Interviewer: The target is a VapC family toxin from a type II toxin-antitoxin system in Actinomycetota. Its sequence is: MLVIDASATTALCLAEDGFDLVSDTLVAPMLLRSEVLSALQGMQWRREIDPRLADIGVDRLLAAPVRLVRRLEVWRRARDVAQSLGWAKTYDAEYVALAQLHAVPLLTIDDRMRRRVESLIQVRTPSDLPR

The starting binder is an antibody Fv: VH: DVQLQESGPSLVKPSQTLSLTCSVTGDSFTFNSRSWIRKFPGNRLEYMGYVLFSGWIIYNPSLKSRISITRDTSKNQYYLDLNSVTTEDTATYYCANRKLEYWGQGTLVTVSA VL: DIVLTQSPATLSVTPGNSVSLSCRASQSVGKKLHWYQQKSHESPRLLIKFADQLQSGIPSRFSGSGSGTDFTLSINSVETEDFGMYFCQQSKGLVLTFGGGTKLEIK

Folding the sequences together gives this model.
């Protein structure tokens, strides 16, 4: 089981193989869908992807095999995490909180996220995943 | 039509870094990923690794300490660097999409003193 | 790693005859097994995807079968343009692997 963040999820939505690249059970906060949808829209707006690829990405997001967790404990812990790391916002801290609550690693491709949270949780990158 | 083309030096000295470029032309809607594969003398194929447009990267563990796959999204170019080469790295190098449906024509790189 | 073993290593055939090439995986790959042809001085060409699905533009004399660990590529009535190397490749693992190849040559 892995917590997956918006960076990794966006990448998989745009991958030729989709979520077949990951065999683990994936979990995330409810926030995930809003963040990935916004990321796809931003990429299209900046012309990093065309509208057709963006539509495919959205379809894959809506069908993604990610279990969305809706628990008030995540929000309370997320605030504690943000305070301990000196963060003004709690959005990224929700992923850290969920990883702590389930005692599982966070999957990310965002190097800044990795560096900021690796003192609190186990972090996995694509190359760290089982073959 | 999607076209993939490898470019770089055909001769590299031992201990140097082998550096190759994969350029993509044609239909950009279909594939935002690049795999690197090499074929040794004797017809053995080895999958080297893969990069997604968005930064998802997978390396073959046998090469993990020496390989780097990077991209320049503004040029639609993908790069392979293989450090500390030996004569055993002599091979024809190919780029392809993740599903290996579209292959470049290949470039022979010889590693010799 | 998932090891693919191809047999025979070399297969000599008179044009017009039919042949079968074998690929065995060290563990189950389901239907995630693909077949490639590589002629001299050319890049590999995808023939069969997902064990038995003929790739667009490939002649119908090529066919594939199998699942799990045992797979076969069949060529009915081999033509002179079919001589070359044949590779199987699995896509179940994150790191793709290839078989050692079968050389199809004129008898």
């Amino acid at each position: 089981m892995l917590v997956i963040d918006a960076s990794a999820t966006t990448a998989l939505c745009l991958a030729e193989d989709g979520f077949d690249l990951v065999s683990d059970t994936l979990v995330a906060p409810m926030l995930l869908r809003s963040e990935v949808l916004s990321a796809l829209q931003g990429m299209q707006w900046r012309r990093e992807i065309d509208p057709r690829l963006a539509d495919i990405g959205v379809d894959r997001l809506l069908a993604a095999p990610v279990r969305l967790v809706r628990r008030l404990e995540v929000w309370r812990r997320a605030r504690d995490v943000a305070q301990s790391l000196g963060w003004a916002k709690t959005y990224d801290a929700e992923y850290v909180a969920l990883a702590q609550l389930h005692a599982v690693p966070l999957l990310t491709i965002d190097d800044r996220m990795r560096r900021r949270v690796e003192s609190l949780i186990q972090v996995r990158t694509p190359s760290d995943l089982p073959r | 039509d999607v076209q993939l083309q490898e470019s770089g030096p055909s001769l590299v000295k031992p201990s140097q870094t082998l550096s190759l470029t994969c350029s993509v032309t044609g239909d950009s809607f279909t594939f935002n990923s690049r795999s690197w594969i090499r074929k040794f003398p004797g017809n053995r194929l080895e999958y080297m690794g893969y990069v997604l447009f968005s930064g998802w990267i997978i390396y073959n563990p046998s090469l993990k300490s020496r390989i780097s796959i990077t991209r320049d999204t503004s040029k639609n170019q993908y790069y392979l660097d293989l450090n500390s080469v030996t004569t055993e790295d002599t091979a024809t190098y190919y780029c392809a999409n993740r599903k290996l449906e579209y292959w470049g024509q290949g470039t022979l790189v010889t590693v010799s003193a | 790693d998932i090891v693919l073993t191809q047999s025979p290593a070399t297969l000599s055939v008179t044009p017009g005859n039919s042949v079968s090439l074998s690929c065995r995986a060290s563990q189950s790959v389901g239907k995630k097994l693909h077949w490639y042809q590589q002629k001299s001085h050319e890049s590999p060409r995808l023939l069969i995807k997902f064990a038995d699905q003929l790739q667009s533009g490939i002649p119908s004399r090529f066919s594939g079968s199998g699942s799990g660990t045992d797979f076969t590529l069949s060529i009915n009535s081999v033509e002179t343009e079919d001589f070359g190397m044949y590779f199987c490749q699995q896509s179940k693992g994150l790191v793709l692997t290839f078989g050692g190849g079968t050389k199809l040559e004129i008898k």

Where on the target does it sit?

Designer: It covers a hydrophobic patch around target A11, L12 and L21 and the acidic pair E16 and D17, reaching I49 and the C-terminal tail. Every structure and outcome here is a computed prediction, and none is an experimental measurement. Numbering is sequential along each chain. Binder residues are marked heavy or light, and all others belong to the target.

Interviewer: What happens with heavy F53→P and heavy R98→Q?

Designer: Heavy F53, in CDR-H2, rests against M43, E48 and I49. Heavy R98, in CDR-H3, has a backbone hydrogen bond to E16 and a salt bridge with D17. Predicted affinity decreases sharply, and the starting design remains the current lead. The mutant cannot be placed reliably, so lost packing and lost charge are only possible explanations.

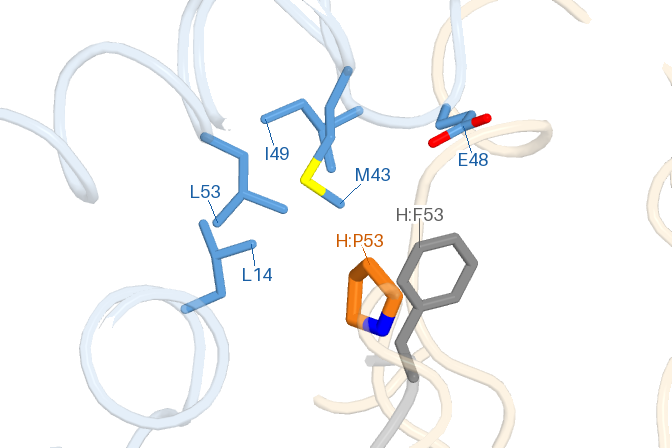
Heavy F53→P, with the old side chain gray, the new one orange and target residues including M43, E48 and I49 blue. Dashes in these pictures mark polar contacts in a single prediction; some don't hold up in repeat predictions, and the text doesn't count them.

Interviewer: And heavy F29→I with heavy T30→K?

Designer: In CDR-H1, heavy F29 lies against D50, while heavy T30 only grazes E16. The pair decreases predicted affinity and is dropped. Again the binding geometry is too uncertain to show why.

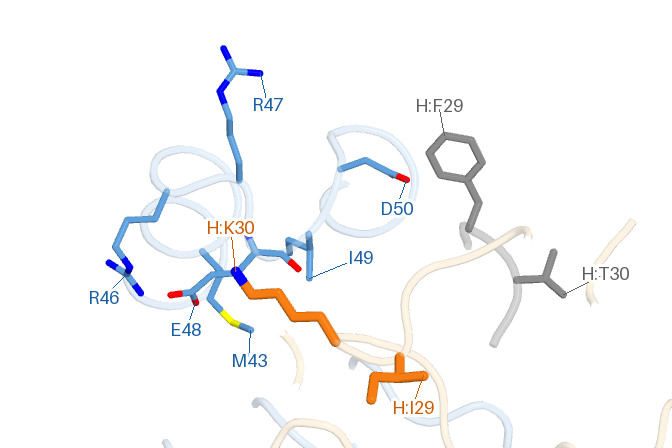
Heavy F29→I and T30→K, superimposed on the earlier pose, near target E48, I49 and D50.

Interviewer: What about heavy I58→V and heavy K99→R?

Designer: Heavy I58, in CDR-H2, touches P126, and heavy K99, in CDR-H3, touches E16. Predicted affinity increases greatly, making this the current lead. The valine keeps P126, while the arginine adds salt bridges to both E16 and D17. Its broad guanidinium group plausibly suits the neighbouring carboxylates, though this mutant cannot separate the two substitutions.

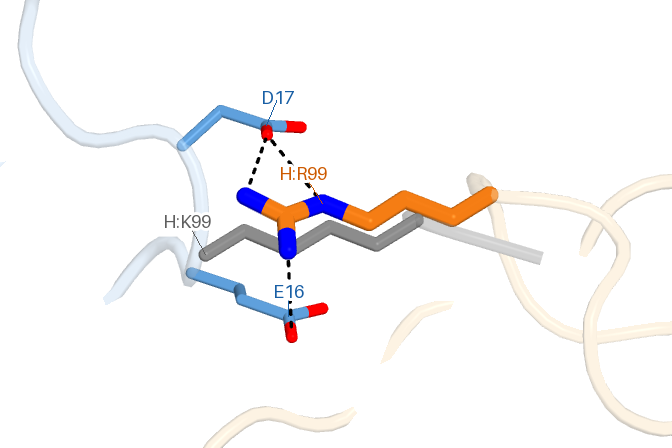
Heavy K99→R beside target E16 and D17.

Interviewer: How does heavy S54→W fare?

Designer: This CDR-H2 serine sits against A11. Replacing it brings a large decrease in predicted affinity, so serine stays. The tryptophan reaches both A11 and M43, but heavy F53 loses E48 and heavy R99 loses its salt bridge to E16. The bulky ring may gain its contact by unsettling others.

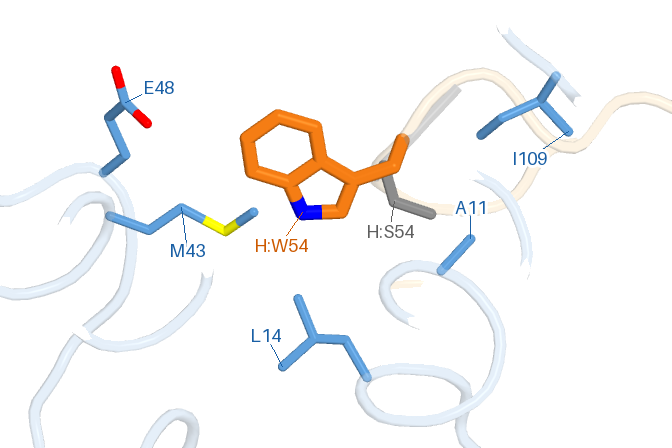
Heavy S54→W among target A11, M43 and E48.

Interviewer: What does heavy N32→K do?

Designer: The asparagine, in CDR-H1, has no lasting contact with the target. Predicted affinity increases, and the lysine joins the current lead. It only brushes E48, so the contacts hardly explain the gain. A general attraction to this acidic surface is one possibility.

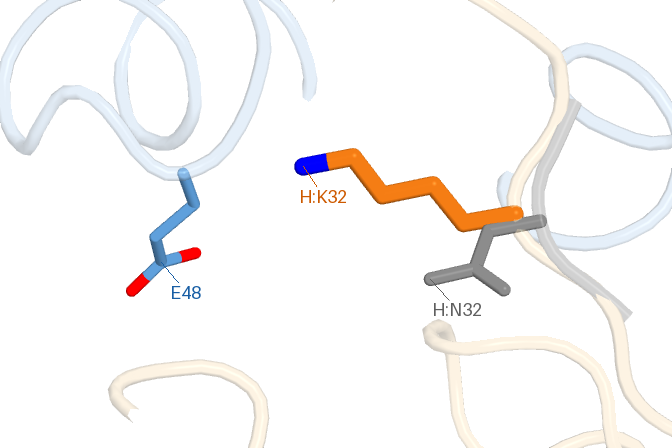
Heavy N32→K near target E48.

Interviewer: Take heavy F53→N and heavy G55→N, together with light L94→V and light V95→I.

Designer: In CDR-H2, heavy F53 now leans on L14, M43 and I49, and heavy G55 skims I109. In CDR-L3, light L94 packs against R131 and shares a backbone hydrogen bond with it, while light V95 just reaches that residue. Together they increase predicted affinity, and all four are carried forward.

The binder settles differently. Heavy N53 has no steady partner, heavy N55 meets I109, and both new light residues rest on P130. Heavy F31 picks up I49 and a backbone hydrogen bond with E16, and heavy K32 now lies against E16. The benefit may come from this whole rearrangement, and no single substitution can be credited.

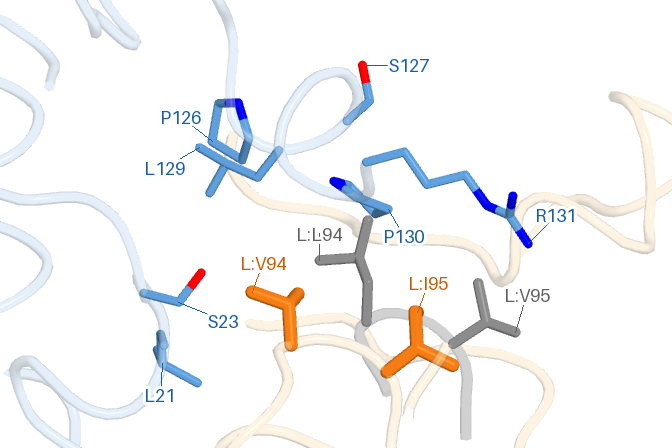
Light L94→V and V95→I near target L129, P130 and R131.

Interviewer: What about heavy K32→R, heavy S33→H, heavy Y59→H and heavy R99→Y?

Designer: Heavy K32 forms a salt bridge with E16. D17 takes a hydrogen bond from heavy S33 and a salt bridge from heavy R99, and heavy Y59 grazes P130. Predicted affinity decreases steeply, so none is kept.

Heavy R32 preserves the E16 bridge, heavy H33 touches L21, and heavy H59 makes a backbone hydrogen bond to S127. Heavy Y99 offers D17 only a hydrogen bond. Meanwhile heavy Y50 loses L21, and heavy V58 and heavy P61 lose P130. The missing charge pair and the lost packing could both contribute.

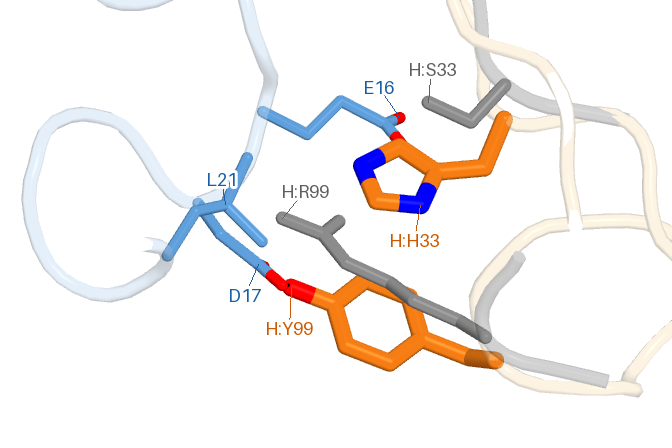
Heavy R99→Y and S33→H near target E16, D17 and L21, with the old binder superimposed on the new pose.

Interviewer: And heavy F31→Q with light I95→S?

Designer: Heavy F31 nestles among L14, I49 and L53, its backbone bonded to that of E16. Light I95 rests on P130. Here predicted affinity decreases, and the current lead stands. The pose moves, leaving the glutamine without a stable contact and the serine scarcely reaching R131, and heavy K32 loses its E16 bridge. Polar side chains probably replace this hydrophobic packing poorly, though the share of each is unknown.

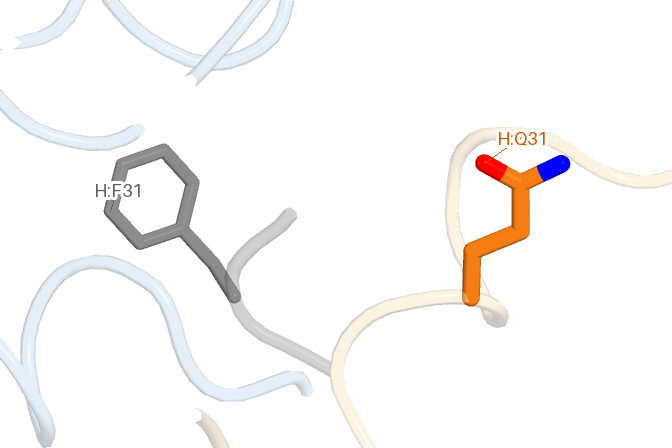
Heavy F31→Q, with the old binder superimposed on the new pose and no target residue near enough to draw.

Interviewer: What comes of heavy K32→Y and heavy Y50→E?

Designer: The lysine pairs with E16, and heavy Y50, in CDR-H2, covers L21. There is a large decrease in predicted affinity, and both are discarded. In an altered pose, heavy Y32 touches E16 without a salt bridge, and heavy E50 finds no steady partner. Removing a positive charge and adding a negative one likely suits this acidic site badly, and losing L21 may add to the cost.

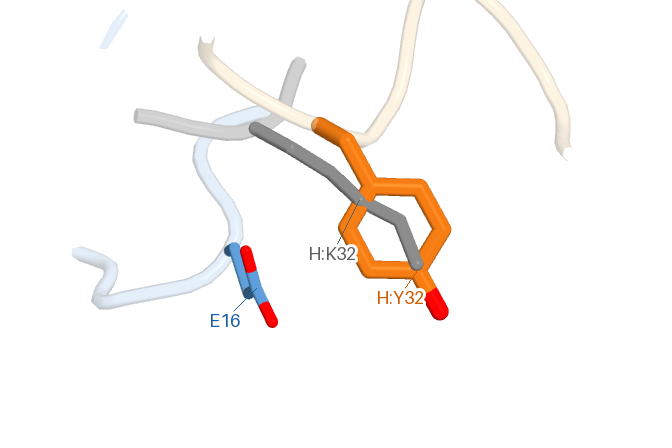
Heavy K32→Y beside target E16.

Interviewer: How about heavy F31→L alone?

Designer: The phenylalanine spans L14, I49 and L53 and has that backbone bond to E16. Predicted affinity decreases greatly, so it stays. Leucine keeps L14 and L53 but loses I49 and the backbone bond, and the binder shifts, breaking the bridge from heavy K32 to E16. Being hydrophobic seems insufficient here: the ring's size and shape may hold the loop in position.

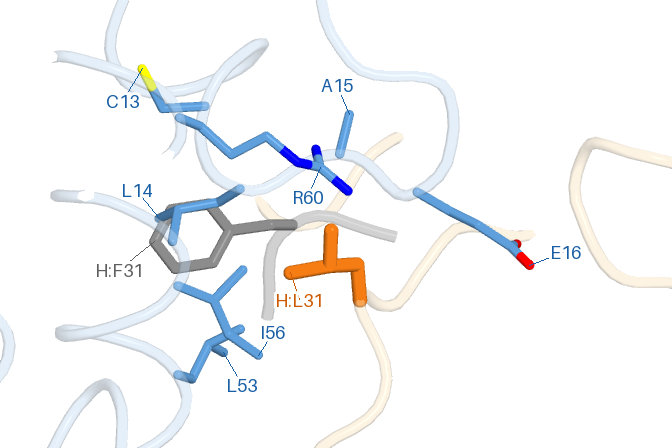
Heavy F31→L near target L14, E16 and L53, with the old binder superimposed on the new pose.

Interviewer: And heavy Y59→R?

Designer: This CDR-H2 tyrosine makes only glancing contact with P130. The substitution decreases predicted affinity and is not retained. The arginine just reaches S127, while heavy V58, heavy P61 and light I95 all lose P130. The tyrosine may therefore support its neighbours' packing while touching little itself.

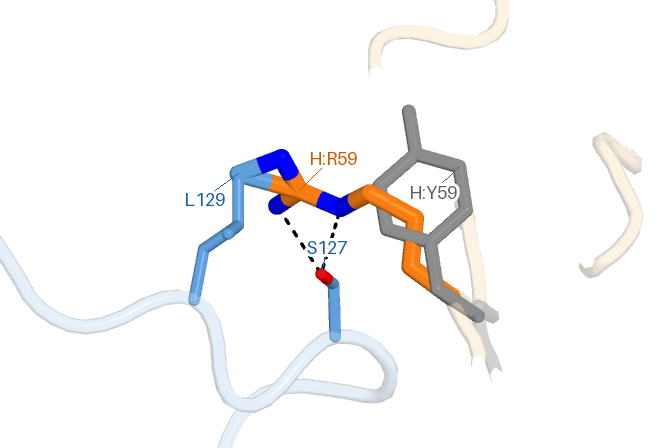
Heavy Y59→R near target S127 and L129.

Interviewer: What does heavy V58→I do?

Designer: The valine contacts both P126 and P130. With the original isoleucine restored, predicted affinity decreases sharply, so valine remains. Isoleucine holds only P126, and heavy P61 and light I95 also lose P130. One extra carbon seems enough to spoil the fit against the tail, which suggests that valine may have contributed when it first arrived alongside heavy R99.

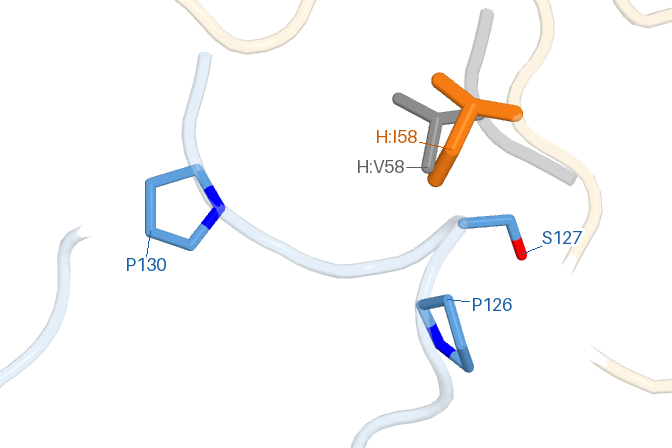
Heavy V58→I beside target P126, S127 and P130.

Interviewer: What about heavy S33→A with light K32→R?

Designer: Heavy S33, in CDR-H1, hydrogen-bonds to D17, and light K32, in CDR-L1, has no consistent partner. Predicted affinity increases, and this mutant becomes the current lead. The alanine only grazes D17, but light R32 forms a salt bridge with D20. That new pair may outweigh the lost hydrogen bond, although the alanine could also be helping.

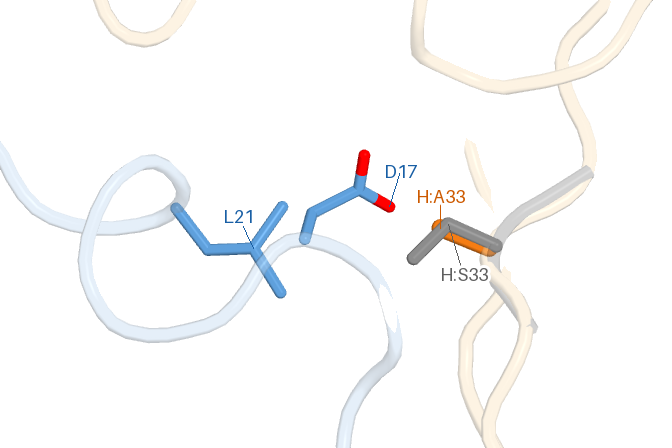
Heavy S33→A near target D17 and L21.

Interviewer: How do heavy S54→E and heavy I57→P fare?

Designer: Within CDR-H2, heavy S54 now has no stable contact, and heavy I57 lightly touches P126 and S127. Predicted affinity is essentially unchanged, so the current lead is retained. The glutamate finds no partner, while the proline's backbone hydrogen-bonds to that of S127. Both substitutions may be tolerated, or their effects may cancel.

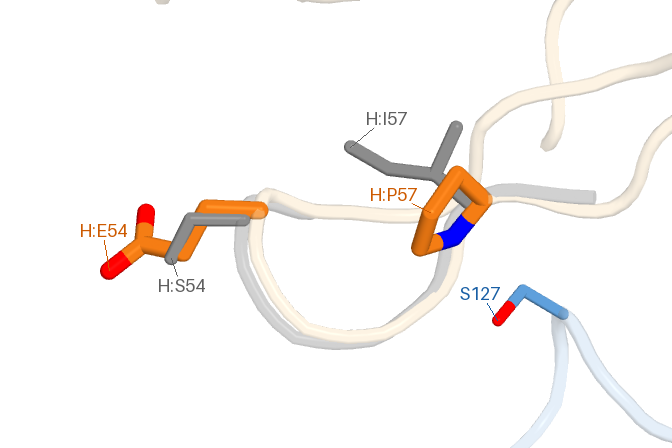
Heavy I57→P and S54→E with target S127.

Interviewer: And heavy I57→P with heavy R99→K?

Designer: Heavy I57 again skims P126 and S127, while heavy R99 bridges to D17 and hydrogen-bonds to the E16 backbone. Predicted affinity decreases by a wide margin, and neither is kept. The proline makes the same backbone bond, but the lysine hardly reaches D17, and heavy V58 loses P130. Since the proline also appears in the neutral mutant, the likelier cause is losing arginine's reach and hydrogen bonding.

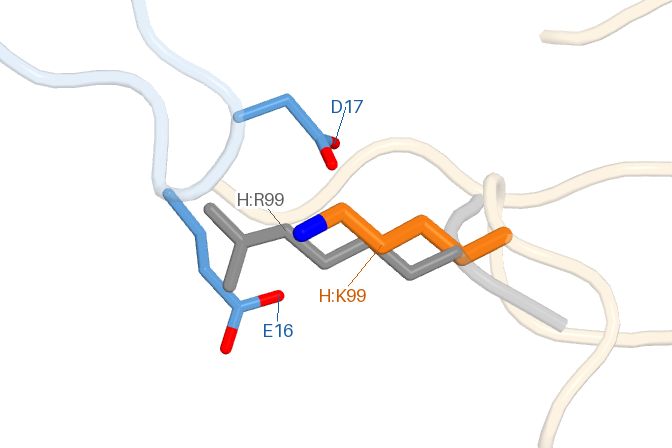
Heavy R99→K beside target E16 and D17.

Interviewer: Which design comes out best overall?

Designer: The one carrying heavy N32→K, S33→A, F53→N, G55→N, I58→V and K99→R, with light K32→R, L94→V and V95→I. Its predicted affinity is far above that of the starting design, and its interface is modelled with confidence. Its sequence is: VH: DVQLQESGPSLVKPSQTLSLTCSVTGDSFTFKARSWIRKFPGNRLEYMGYVLNSNWIVYNPSLKSRISITRDTSKNQYYLDLNSVTTEDTATYYCANRRLEYWGQGTLVTVSA VL: DIVLTQSPATLSVTPGNSVSLSCRASQSVGKRLHWYQQKSHESPRLLIKFADQLQSGIPSRFSGSGSGTDFTLSINSVETEDFGMYFCQQSKGVILTFGGGTKLEIK

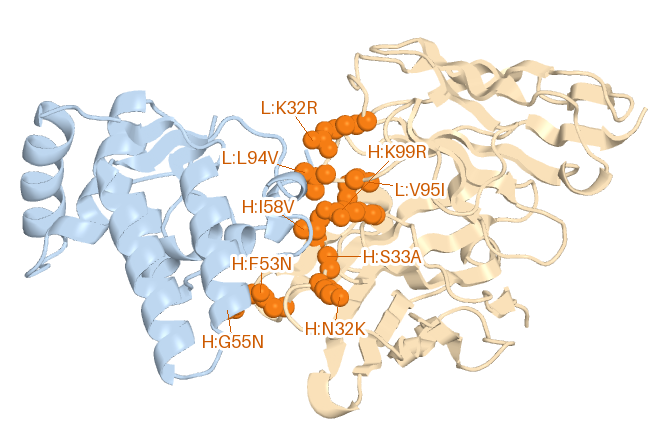
The final complex, with the target pale blue, the binder pale orange and side chains that differ from the start as orange spheres.

Interviewer: So what does this target want from a binder?

Designer: The predictions favor positive side chains facing its acidic stretch: heavy K32 at E16, heavy R99 at D17 and light R32 at D20, with arginine apparently preferable to lysine at heavy 99. They favor phenylalanine at heavy 31, against L14, M43, I49 and L53. Heavy Y50 and heavy R98 cover L21, and heavy W56 lies across A8, A11, L12, V22, I109 and P126, although no mutant tests that tryptophan. At the tail, they favor compact hydrophobic residues around P130: heavy V58, the framework residue heavy P61, light V94 and light I95.

They argue against leucine at heavy 31, tryptophan at heavy 54, isoleucine at heavy 58 and arginine at heavy 59, and against combinations that strip positive charge from beside E16 and D17. Even a conservative substitution can be costly in these models when it disturbs its neighbours' contacts.